The target is the phage tail assembly chaperone from Ralstonia solanacearum.

Target sequence: MSFKIALSETYRAPVEVTLPNEAGEAETSEFTAVFRRCTTTQLTELAEKSPRLVMAEVLAGWDGLVNGDGTAVPVTVDTRAALLEIPQALQALNQSFWTSVSTARAKN

Starting minibinder sequence: MEELFRKIEQLIIQFQVYLQQVKSAQEMGVEFSEEKLRQVEELKEEMKELRKEYEKLKENPDPEELKKLREKMEKLVAKFKKLLSN

The two are predicted to dock like this:
């Protein structure tokens, strides 16, 4: 067993996405994003970038994202690009990331 | 001194979150006034200056400079609150 000052390279955060369903009603979906852990310097640089560029850099993967038929959406170059092209998904991912960064729990 | 530094870190990260909320809204087609965007950019630059001063004083504290740092932080908190209320 080793005690490490450094945290894992990635961490998990919840994401909620709201999109209209076939009936035009708002429908909320939940999944888990996997984000890359960033230093304070990296966060300062990321804060100036577009949400698309932020997610391109920090989104490492996900769990619990499913197609309409209930099958899992695998993490691939193509599915990642497609996910980030959905405005509500991009916004929700970005919000999840910055919420995770700003949540001030004692982490030492 | 540790309380001041913690408050500055909290302020900067809260502003970074806000900046990203603005950018996300713009990507969703929300338009902001030119005056609002100018204020956001001005505050962004002032937060960068605040961080530089904060980092310097962490290494070599000086009571007079710490007082100036606190005053600057308090001014930026007020600016940020005003920006949020518009």
């Amino acid at each position: 067993m080793s005690f490490k000052i450094a945290l894992s390279e990635t961490y998990r955060a919840p994401v909620e996405v709201t999109l209209p369903n076939e009936a035009g009603e708002a429908e909320t979906s939940e999944f888990t994003a996997v984000f890359r852990r960033c230093t304070t310097t990296q966060l300062t640089e990321l804060a100036e970038k577009s949400p698309r560029l932020v997610m391109a850099e920090v989104l490492a993967g996900w769990d619990g994202l499913v197609n309409g038929d209930g099958t899992a959406v695998p993490v691939t170059v193509d599915t990642r690009a497609a996910l980030l092209e959905i405005p509500q998904a991009l916004q929700a991912l970005n919000q999840s990331f910055w919420t995770s960064v700003s949540t001030a729990r004692a982490k030492n | 001194m540790e309380e001041l530094f913690r408050k500055i870190e909290q302020l900067i990260i809260q502003f970074q979150v806000y900046l990203q909320q603005v950018k996300s809204a713009q990507e969703m087609g929300v338009e902001f006034s030119e005056e609002k965007l100018r204020q956001v950019e001005e505050l962004k630059e002032e937060m960068k200056e605040l961080r530089k001063e904060y980092e310097k004083l962490k290494e070599n504290p000086d009571p007079e400079e710490l007082k100036k740092l606190r005053e600057k932080m308090e001014k930026l908190v007020a600016k940020f609150k005003k920006l949020l209320s518009n």

All structures and all effects of sequence changes described here are computed predictions, not measurements.

## Trial 1: S24D

As a result of S24D, much of the predicted affinity toward the target is lost. Ser24, on binder helix 1, hydrogen bonds to target Asn94. Aspartate brings a negative charge to this site, but the variant cannot be placed reliably, so the cause is unclear. The starting sequence remains the working design.

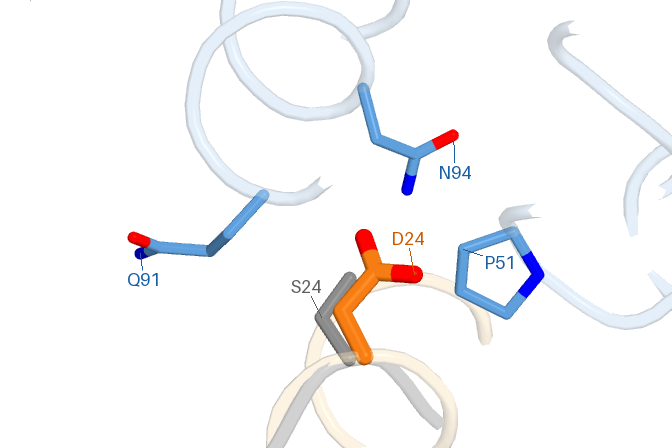
S24D overlaid on the earlier pose, with the old side chain in gray, the new one in orange and target Pro51, Gln91 and Asn94 in blue. Throughout, dashed lines are the polar contacts of just the one model drawn; a bond that most other predictions lack is treated as absent in the text.

## Trial 2: Q16L, K44H, R51H

Together, Q16L, K44H and R51H strengthen predicted binding. On binder helix 1, Gln16 rests against target Ala47, whereas Leu16 also reaches target Leu43 and Thr44. On helix 2, His44 keeps contact with target Glu48 without the lysine's salt bridge, and His51 settles against target Thr40 and Thr41, where arginine only grazed the surface. Better nonpolar packing by leucine may explain the gain, although no replacement is tested alone. All three enter the working design.

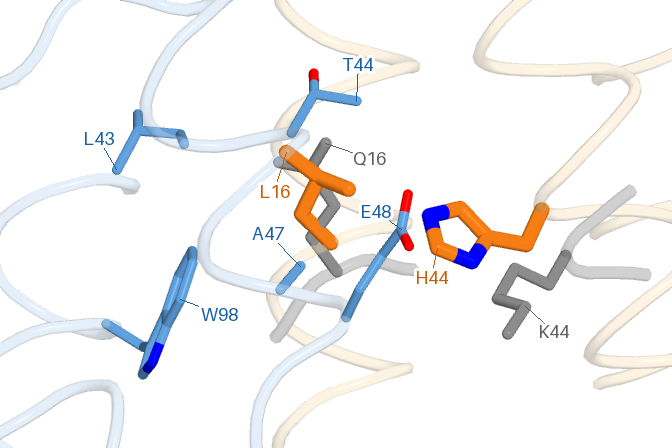
Q16L and K44H with target Leu43, Thr44, Ala47, Glu48 and Trp98.

## Trial 3: E27D, H51Q, E55D

If E27D, H51Q and E55D are made, the binder is expected to bind far worse. Binder Asp27 retains little of glutamate's contact with target Pro51, and Asp55 loses a hydrogen bond to target Thr41. Binder Gln51 exchanges histidine's packing for a hydrogen bond to target Thr44. Both aspartates preserve charge, so their shorter reach may contribute.

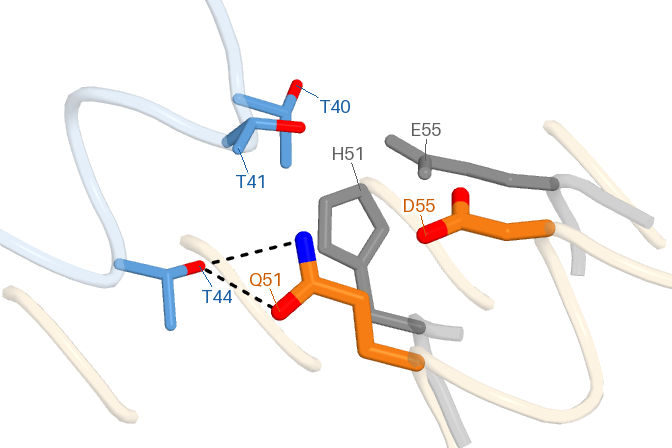
H51Q and E55D with target Thr40, Thr41 and Thr44.

## Trial 4: I12L, E27A, H51N

With I12L, E27A and H51N, predicted affinity falls sharply. Binder Leu12 gains contact with target Thr40, but Ala27 no longer reaches target Pro51, and Asn51 trades packing against target Thr40 and Thr41 for a hydrogen bond to the latter. As in trial 3, the new contacts apparently fail to make up for those of binder Glu27 and His51.

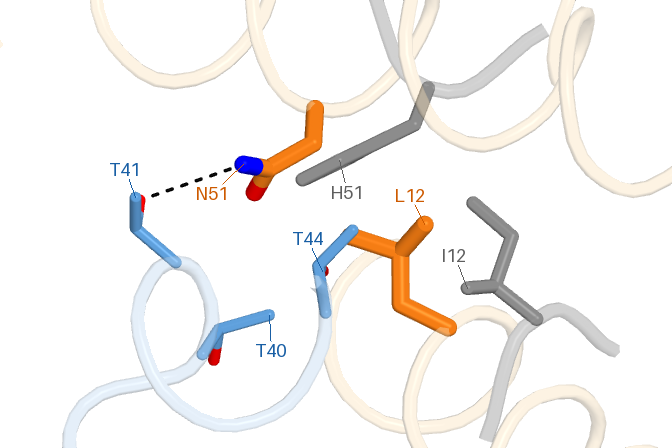
H51N and I12L with target Thr40, Thr41 and Thr44.

## Trial 5: Q21L

Q21L weakens modelled binding to the target. Neither glutamine nor leucine at this helix 1 position makes a lasting target contact, so the contacts do not explain the decline.

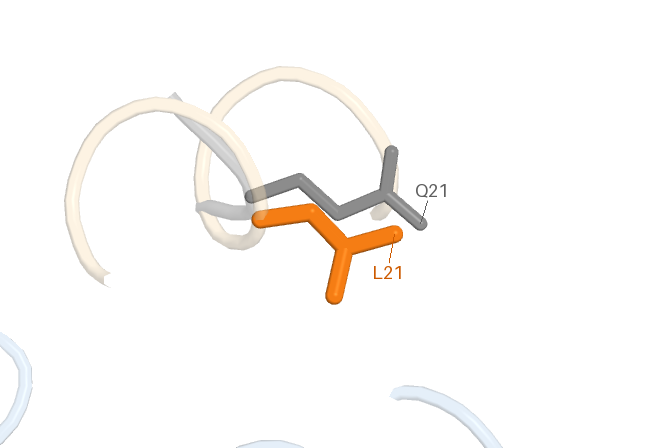
Q21L, with no target residue near enough to draw.

## Trial 6: Q20L, K23H, S24F

If Q20L, K23H and S24F are made, predicted binding is far worse. Binder Gln20 had hydrogen bonded to target Asn94 and the backbone of target Ala47 and Lys49, while binder Lys23 lay against target Glu48 and Pro51. Leucine cannot form those hydrogen bonds, and phenylalanine may crowd the space serine occupied. Both explanations are tentative because the variant has no dependable pose.

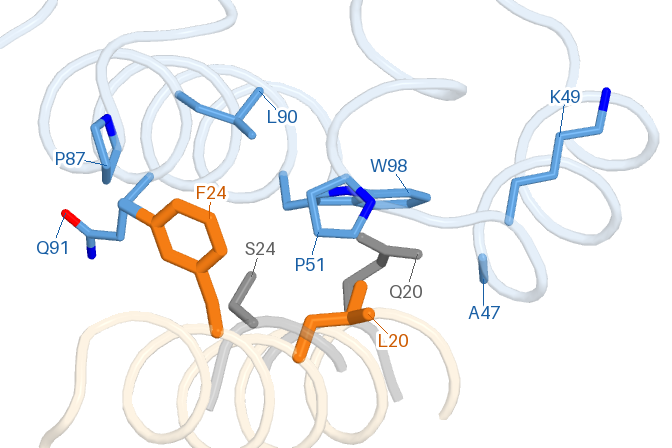
Q20L and S24F with target Ala47, Lys49, Pro51, Pro87, Leu90, Gln91 and Trp98.

## Trial 7: K48I

As a result of K48I, computed affinity is reduced. Lys48, on binder helix 2, forms a salt bridge with target Glu48, whereas isoleucine only brushes that residue and target Thr44. Loss of the charge pair is the likely cost.

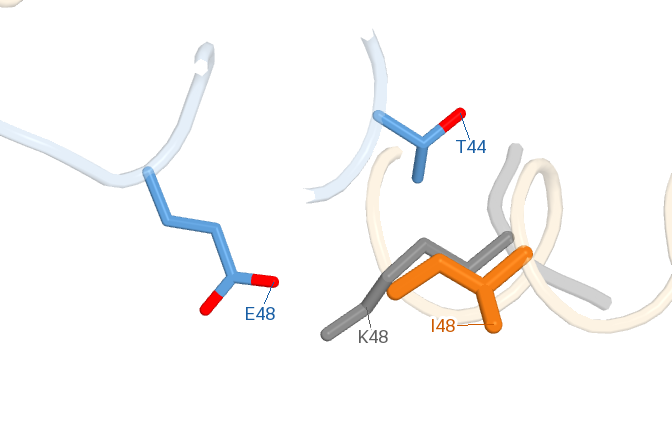
K48I with target Thr44 and Glu48.

## Trial 8: Q20D

Q20D weakens predicted binding. Binder Asp20 keeps the hydrogen bond to target Asn94 and the contact with target Trp98, but loses the bonds to the target backbone at Ala47 and Lys49. Aspartate is shorter than glutamine and lacks its amide donor, which probably prevents it from bridging these sites.

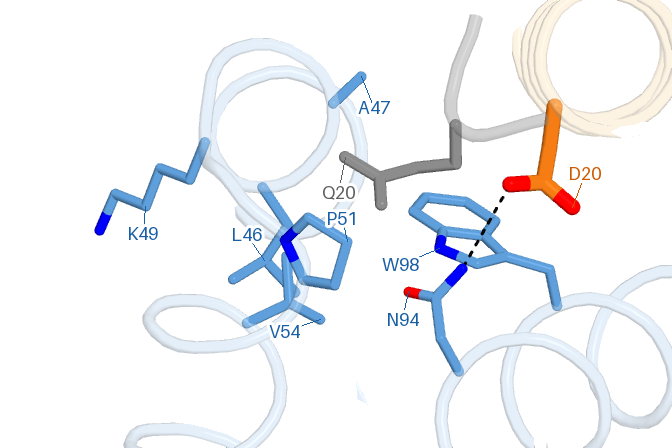
Q20D amid target residues including Ala47, Lys49, Asn94 and Trp98.

## Trial 9: I13E, L19V

With I13E and L19V, the binder is predicted to bind far worse, and it adopts a different pose. Binder position 13 moves from target Val101 to Pro87, and Val19 loses the contact that leucine made with target Ala47. A charge facing a nonpolar patch may drive the rearrangement, although the shorter valine could also contribute.

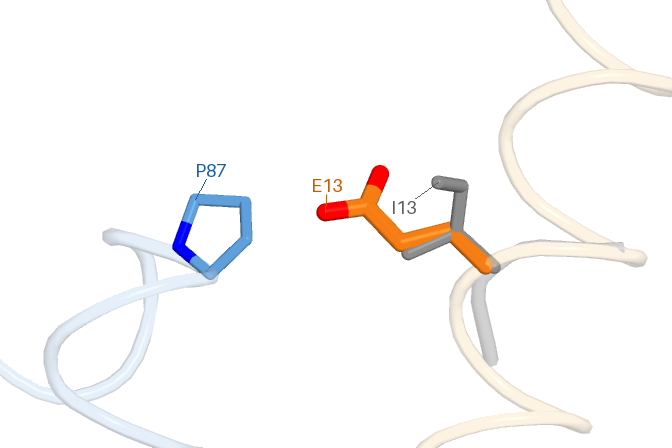
I13E with target Pro87, with the old binder overlaid on the new pose.

## Trial 10: K23N, E27Q, K48Q

K23N, E27Q and K48Q result in a large loss of predicted affinity. Binder positions 23 and 27 both disengage from target Pro51, and position 23 also leaves target Glu48. At binder position 48, a neutral hydrogen bond replaces the salt bridge to that glutamate. Binder Leu19 and Gln20 also stop packing against target Ala47, suggesting a wider loosening.

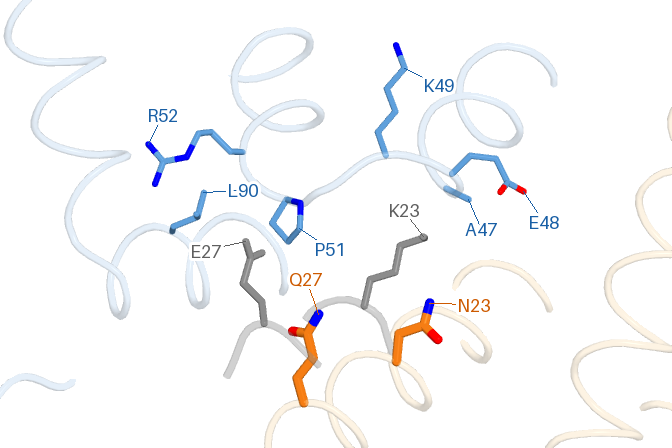
K23N and E27Q near target residues including Glu48, Pro51 and Arg52.

## Trial 11: I12R, K23L, E27N

I12R, K23L and E27N greatly weaken modelled binding. Binder Ile12 only skimmed target Thr44, while Lys23 and Glu27 both lay against target Pro51. Removing these two long, charged side chains may be responsible, but the variant's placement is too uncertain to reveal its contacts.

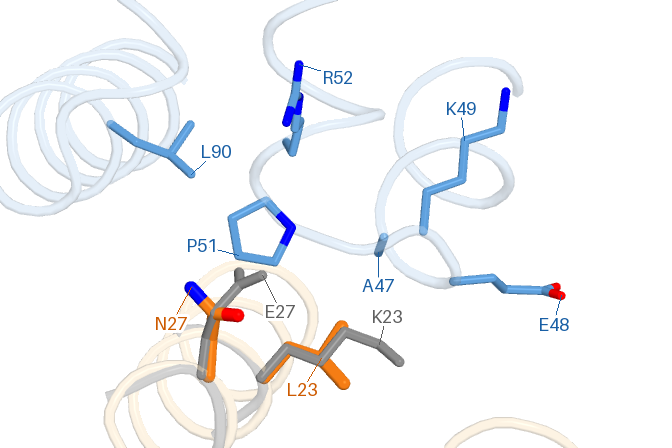
K23L and E27N overlaid on the earlier pose, near target residues including Glu48, Pro51 and Arg52.

## Trial 12: V17I, E55G

If V17I and E55G are made, the binder is expected to bind worse. Binder position 17 shifts from target Trp98 to Val101, and Gly55 loses the hydrogen bond to target Thr41. Binder Gln20 also loses its bond to the backbone of target Lys49. The larger isoleucine may displace helix 1, or glycine may destabilize helix 2; the trial does not separate these effects.

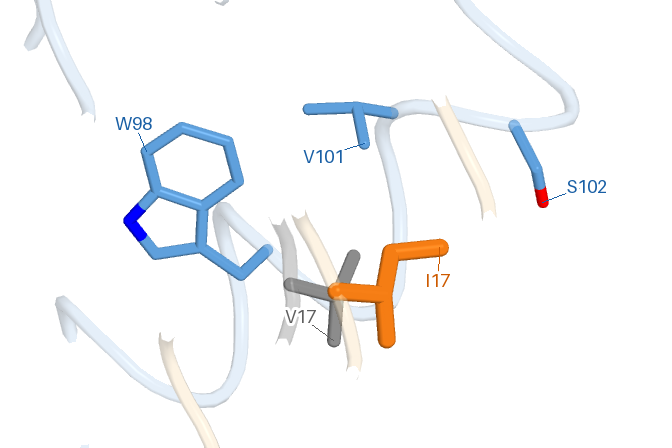
V17I with target Trp98, Val101 and Ser102.

## Trial 13: L19Y

As a result of L19Y, predicted affinity drops steeply. Tyrosine, like leucine, contacts target Ala47, but binder Glu9 and Gln20 lose their hydrogen bonds to target Thr40 and Asn94, respectively, and binder Lys23 leaves target Glu48. The bulky ring appears to disturb the seating of helix 1 along its length.

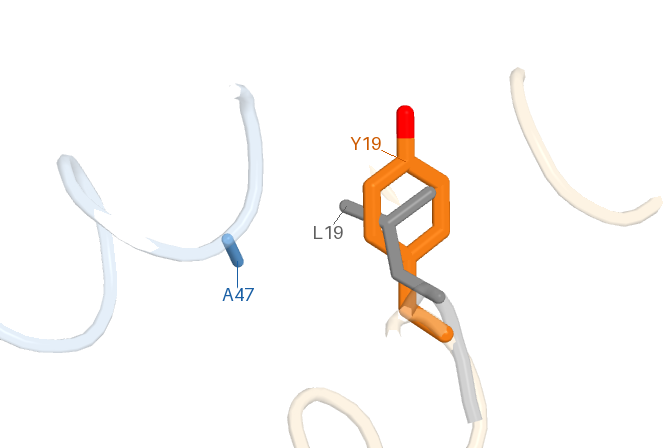
L19Y with target Ala47.

## Trial 14: K23R

K23R leaves predicted binding essentially unchanged. Arginine hydrogen bonds to the backbone of target Ala47 instead of lying against target Glu48 and Pro51. Among other shifts, binder His44 gains a hydrogen bond to target Glu48, while binder Leu16 loses some packing. Gains and losses seem to cancel, and the working design keeps lysine.

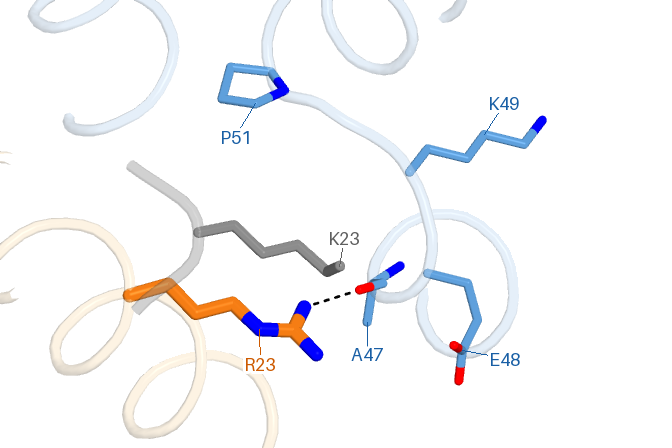
K23R with target Ala47, Glu48, Lys49 and Pro51.

## Trial 15: I13L, K23N, K48D

With I13L, K23N and K48D, the binder is predicted to bind far worse, and no reliable pose emerges. Binder Asp48 would put a negative charge opposite target Glu48, the lysine's former partner. Asn23 may fall short of target Pro51, and Leu13 may fit target Val101 differently, but the share of each replacement is unknown.

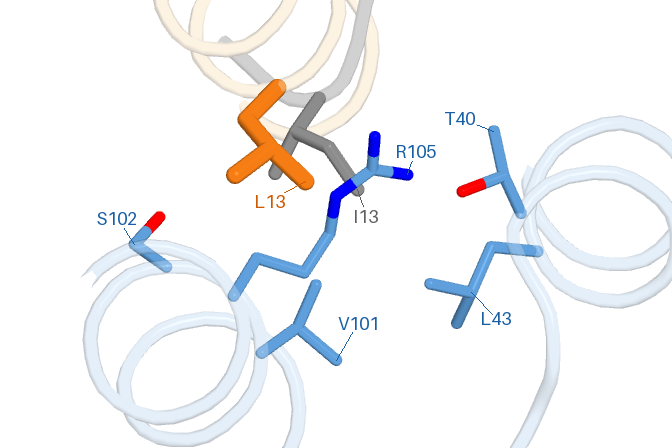
I13L with target Thr40, Leu43, Val101, Ser102 and Arg105.

## Trial 16: S24D, E55L

As a result of S24D and E55L, predicted affinity is gained. Binder Ser24 has only marginal contact with target Pro51 and Asn94 in the working design, whereas Asp24 hydrogen bonds to Asn94 and rests against target Gln91. Binder Leu55 gives up the hydrogen bond to target Thr41 and scarcely meets it.

S24D alone was strongly unfavorable in trial 1, so its effect appears to depend on context, whether E55L, the replacements from trial 2 or both. S24D and E55L both join the working design.

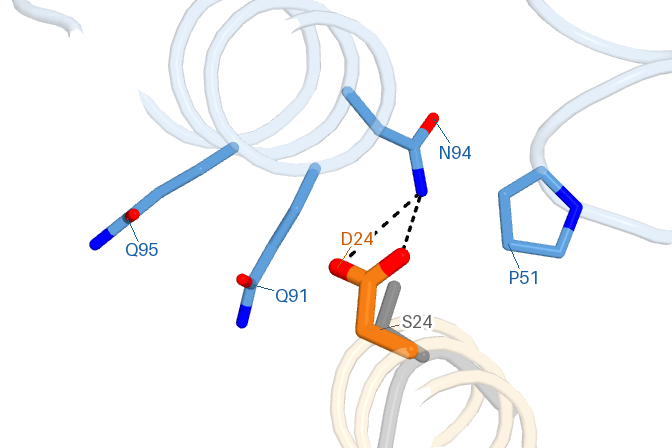
S24D with target Pro51, Gln91, Asn94 and Gln95.

## Trial 17: I13A, Q20R

I13A and Q20R severely weaken computed binding, leaving the binder without a well-defined position. Binder Ile13 had contacted target Val101, Ser102 and Arg105, a surface that alanine is probably too small to cover. Arginine may be too long for the site where binder Gln20 links the target backbone to target Asn94. Either replacement could account for the loss.

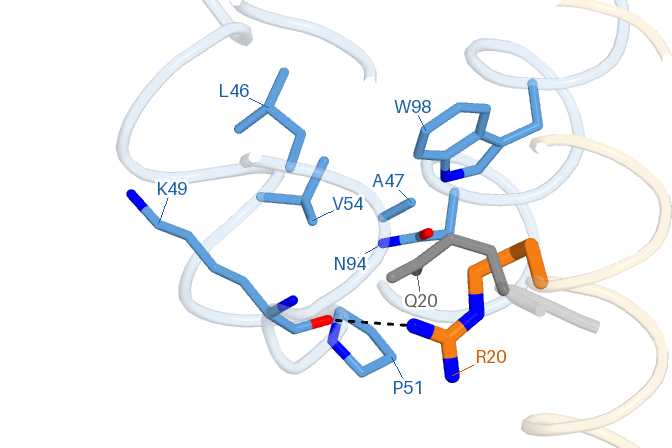
Q20R amid target residues including Ala47, Lys49, Asn94 and Trp98.

## Trial 18: M1S

If M1S is made, the binder is expected to bind better. Neither residue at the binder's N-terminus holds a target contact. Elsewhere, binder Gln10 and Ile13 gain packing against target Arg105 and Leu43, respectively, binder Glu27 moves from target Pro51 to Leu90, and helix 2 loses some packing. The contacts do not show how the replacement produces these shifts or the gain. Ser1 is carried forward.

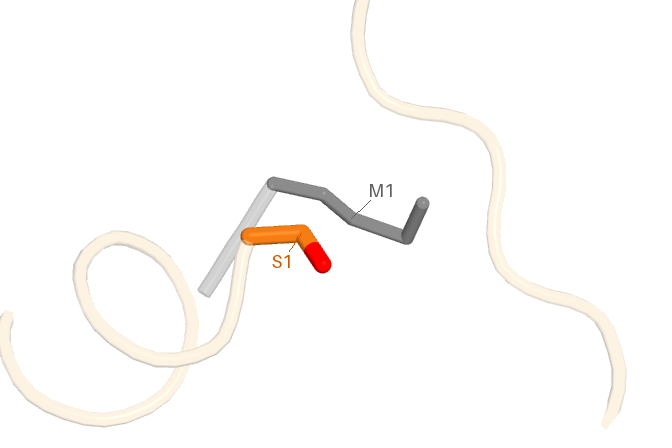
M1S, with no target residue near enough to draw.

## Final design

The best design carries M1S, Q16L, S24D, K44H, R51H and E55L. It is predicted to bind far better than the starting design, and its interface is modelled with confidence.

Final sequence: SEELFRKIEQLIIQFLVYLQQVKDAQEMGVEFSEEKLRQVEELHEEMKELHKEYLKLKENPDPEELKKLREKMEKLVAKFKKLLSN

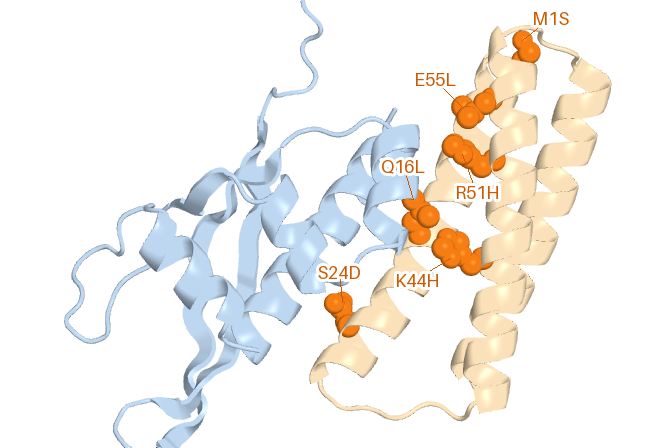
The final complex, with the target in pale blue, the binder in pale orange and side chains that differ from the start as orange spheres.

## What the target wants from a binder

The predictions favor a helix with medium-sized aliphatic side chains along one face. Binder Ile13, Leu16, Val17 and Leu19 cover the target's nonpolar surface at Leu43, Ala47, Trp98 and Val101. Beside them, binder position 20 is best served by glutamine, whose amide links the target backbone at Ala47 and Lys49 to target Asn94. Binder Asp24 also bonds to Asn94, although it is favored only in combination with other replacements.

Around this core, the predictions favor long, charged side chains. Binder position 23 accepts lysine or arginine near target residues 47 to 51, binder Glu27 pairs with target Arg52 in the final model, and binder Lys48 pairs with target Glu48. Binder His44 and His51 add packing against target Glu48 and Thr44, though their individual value is untested.

Single replacements argue against an aromatic ring as bulky as tyrosine at binder position 19, aspartate at 20, leucine at 21 and loss of the positive charge at 48. With less certainty, combined replacements argue against a charged or very small residue at 13 and shorter side chains at 23 and 27.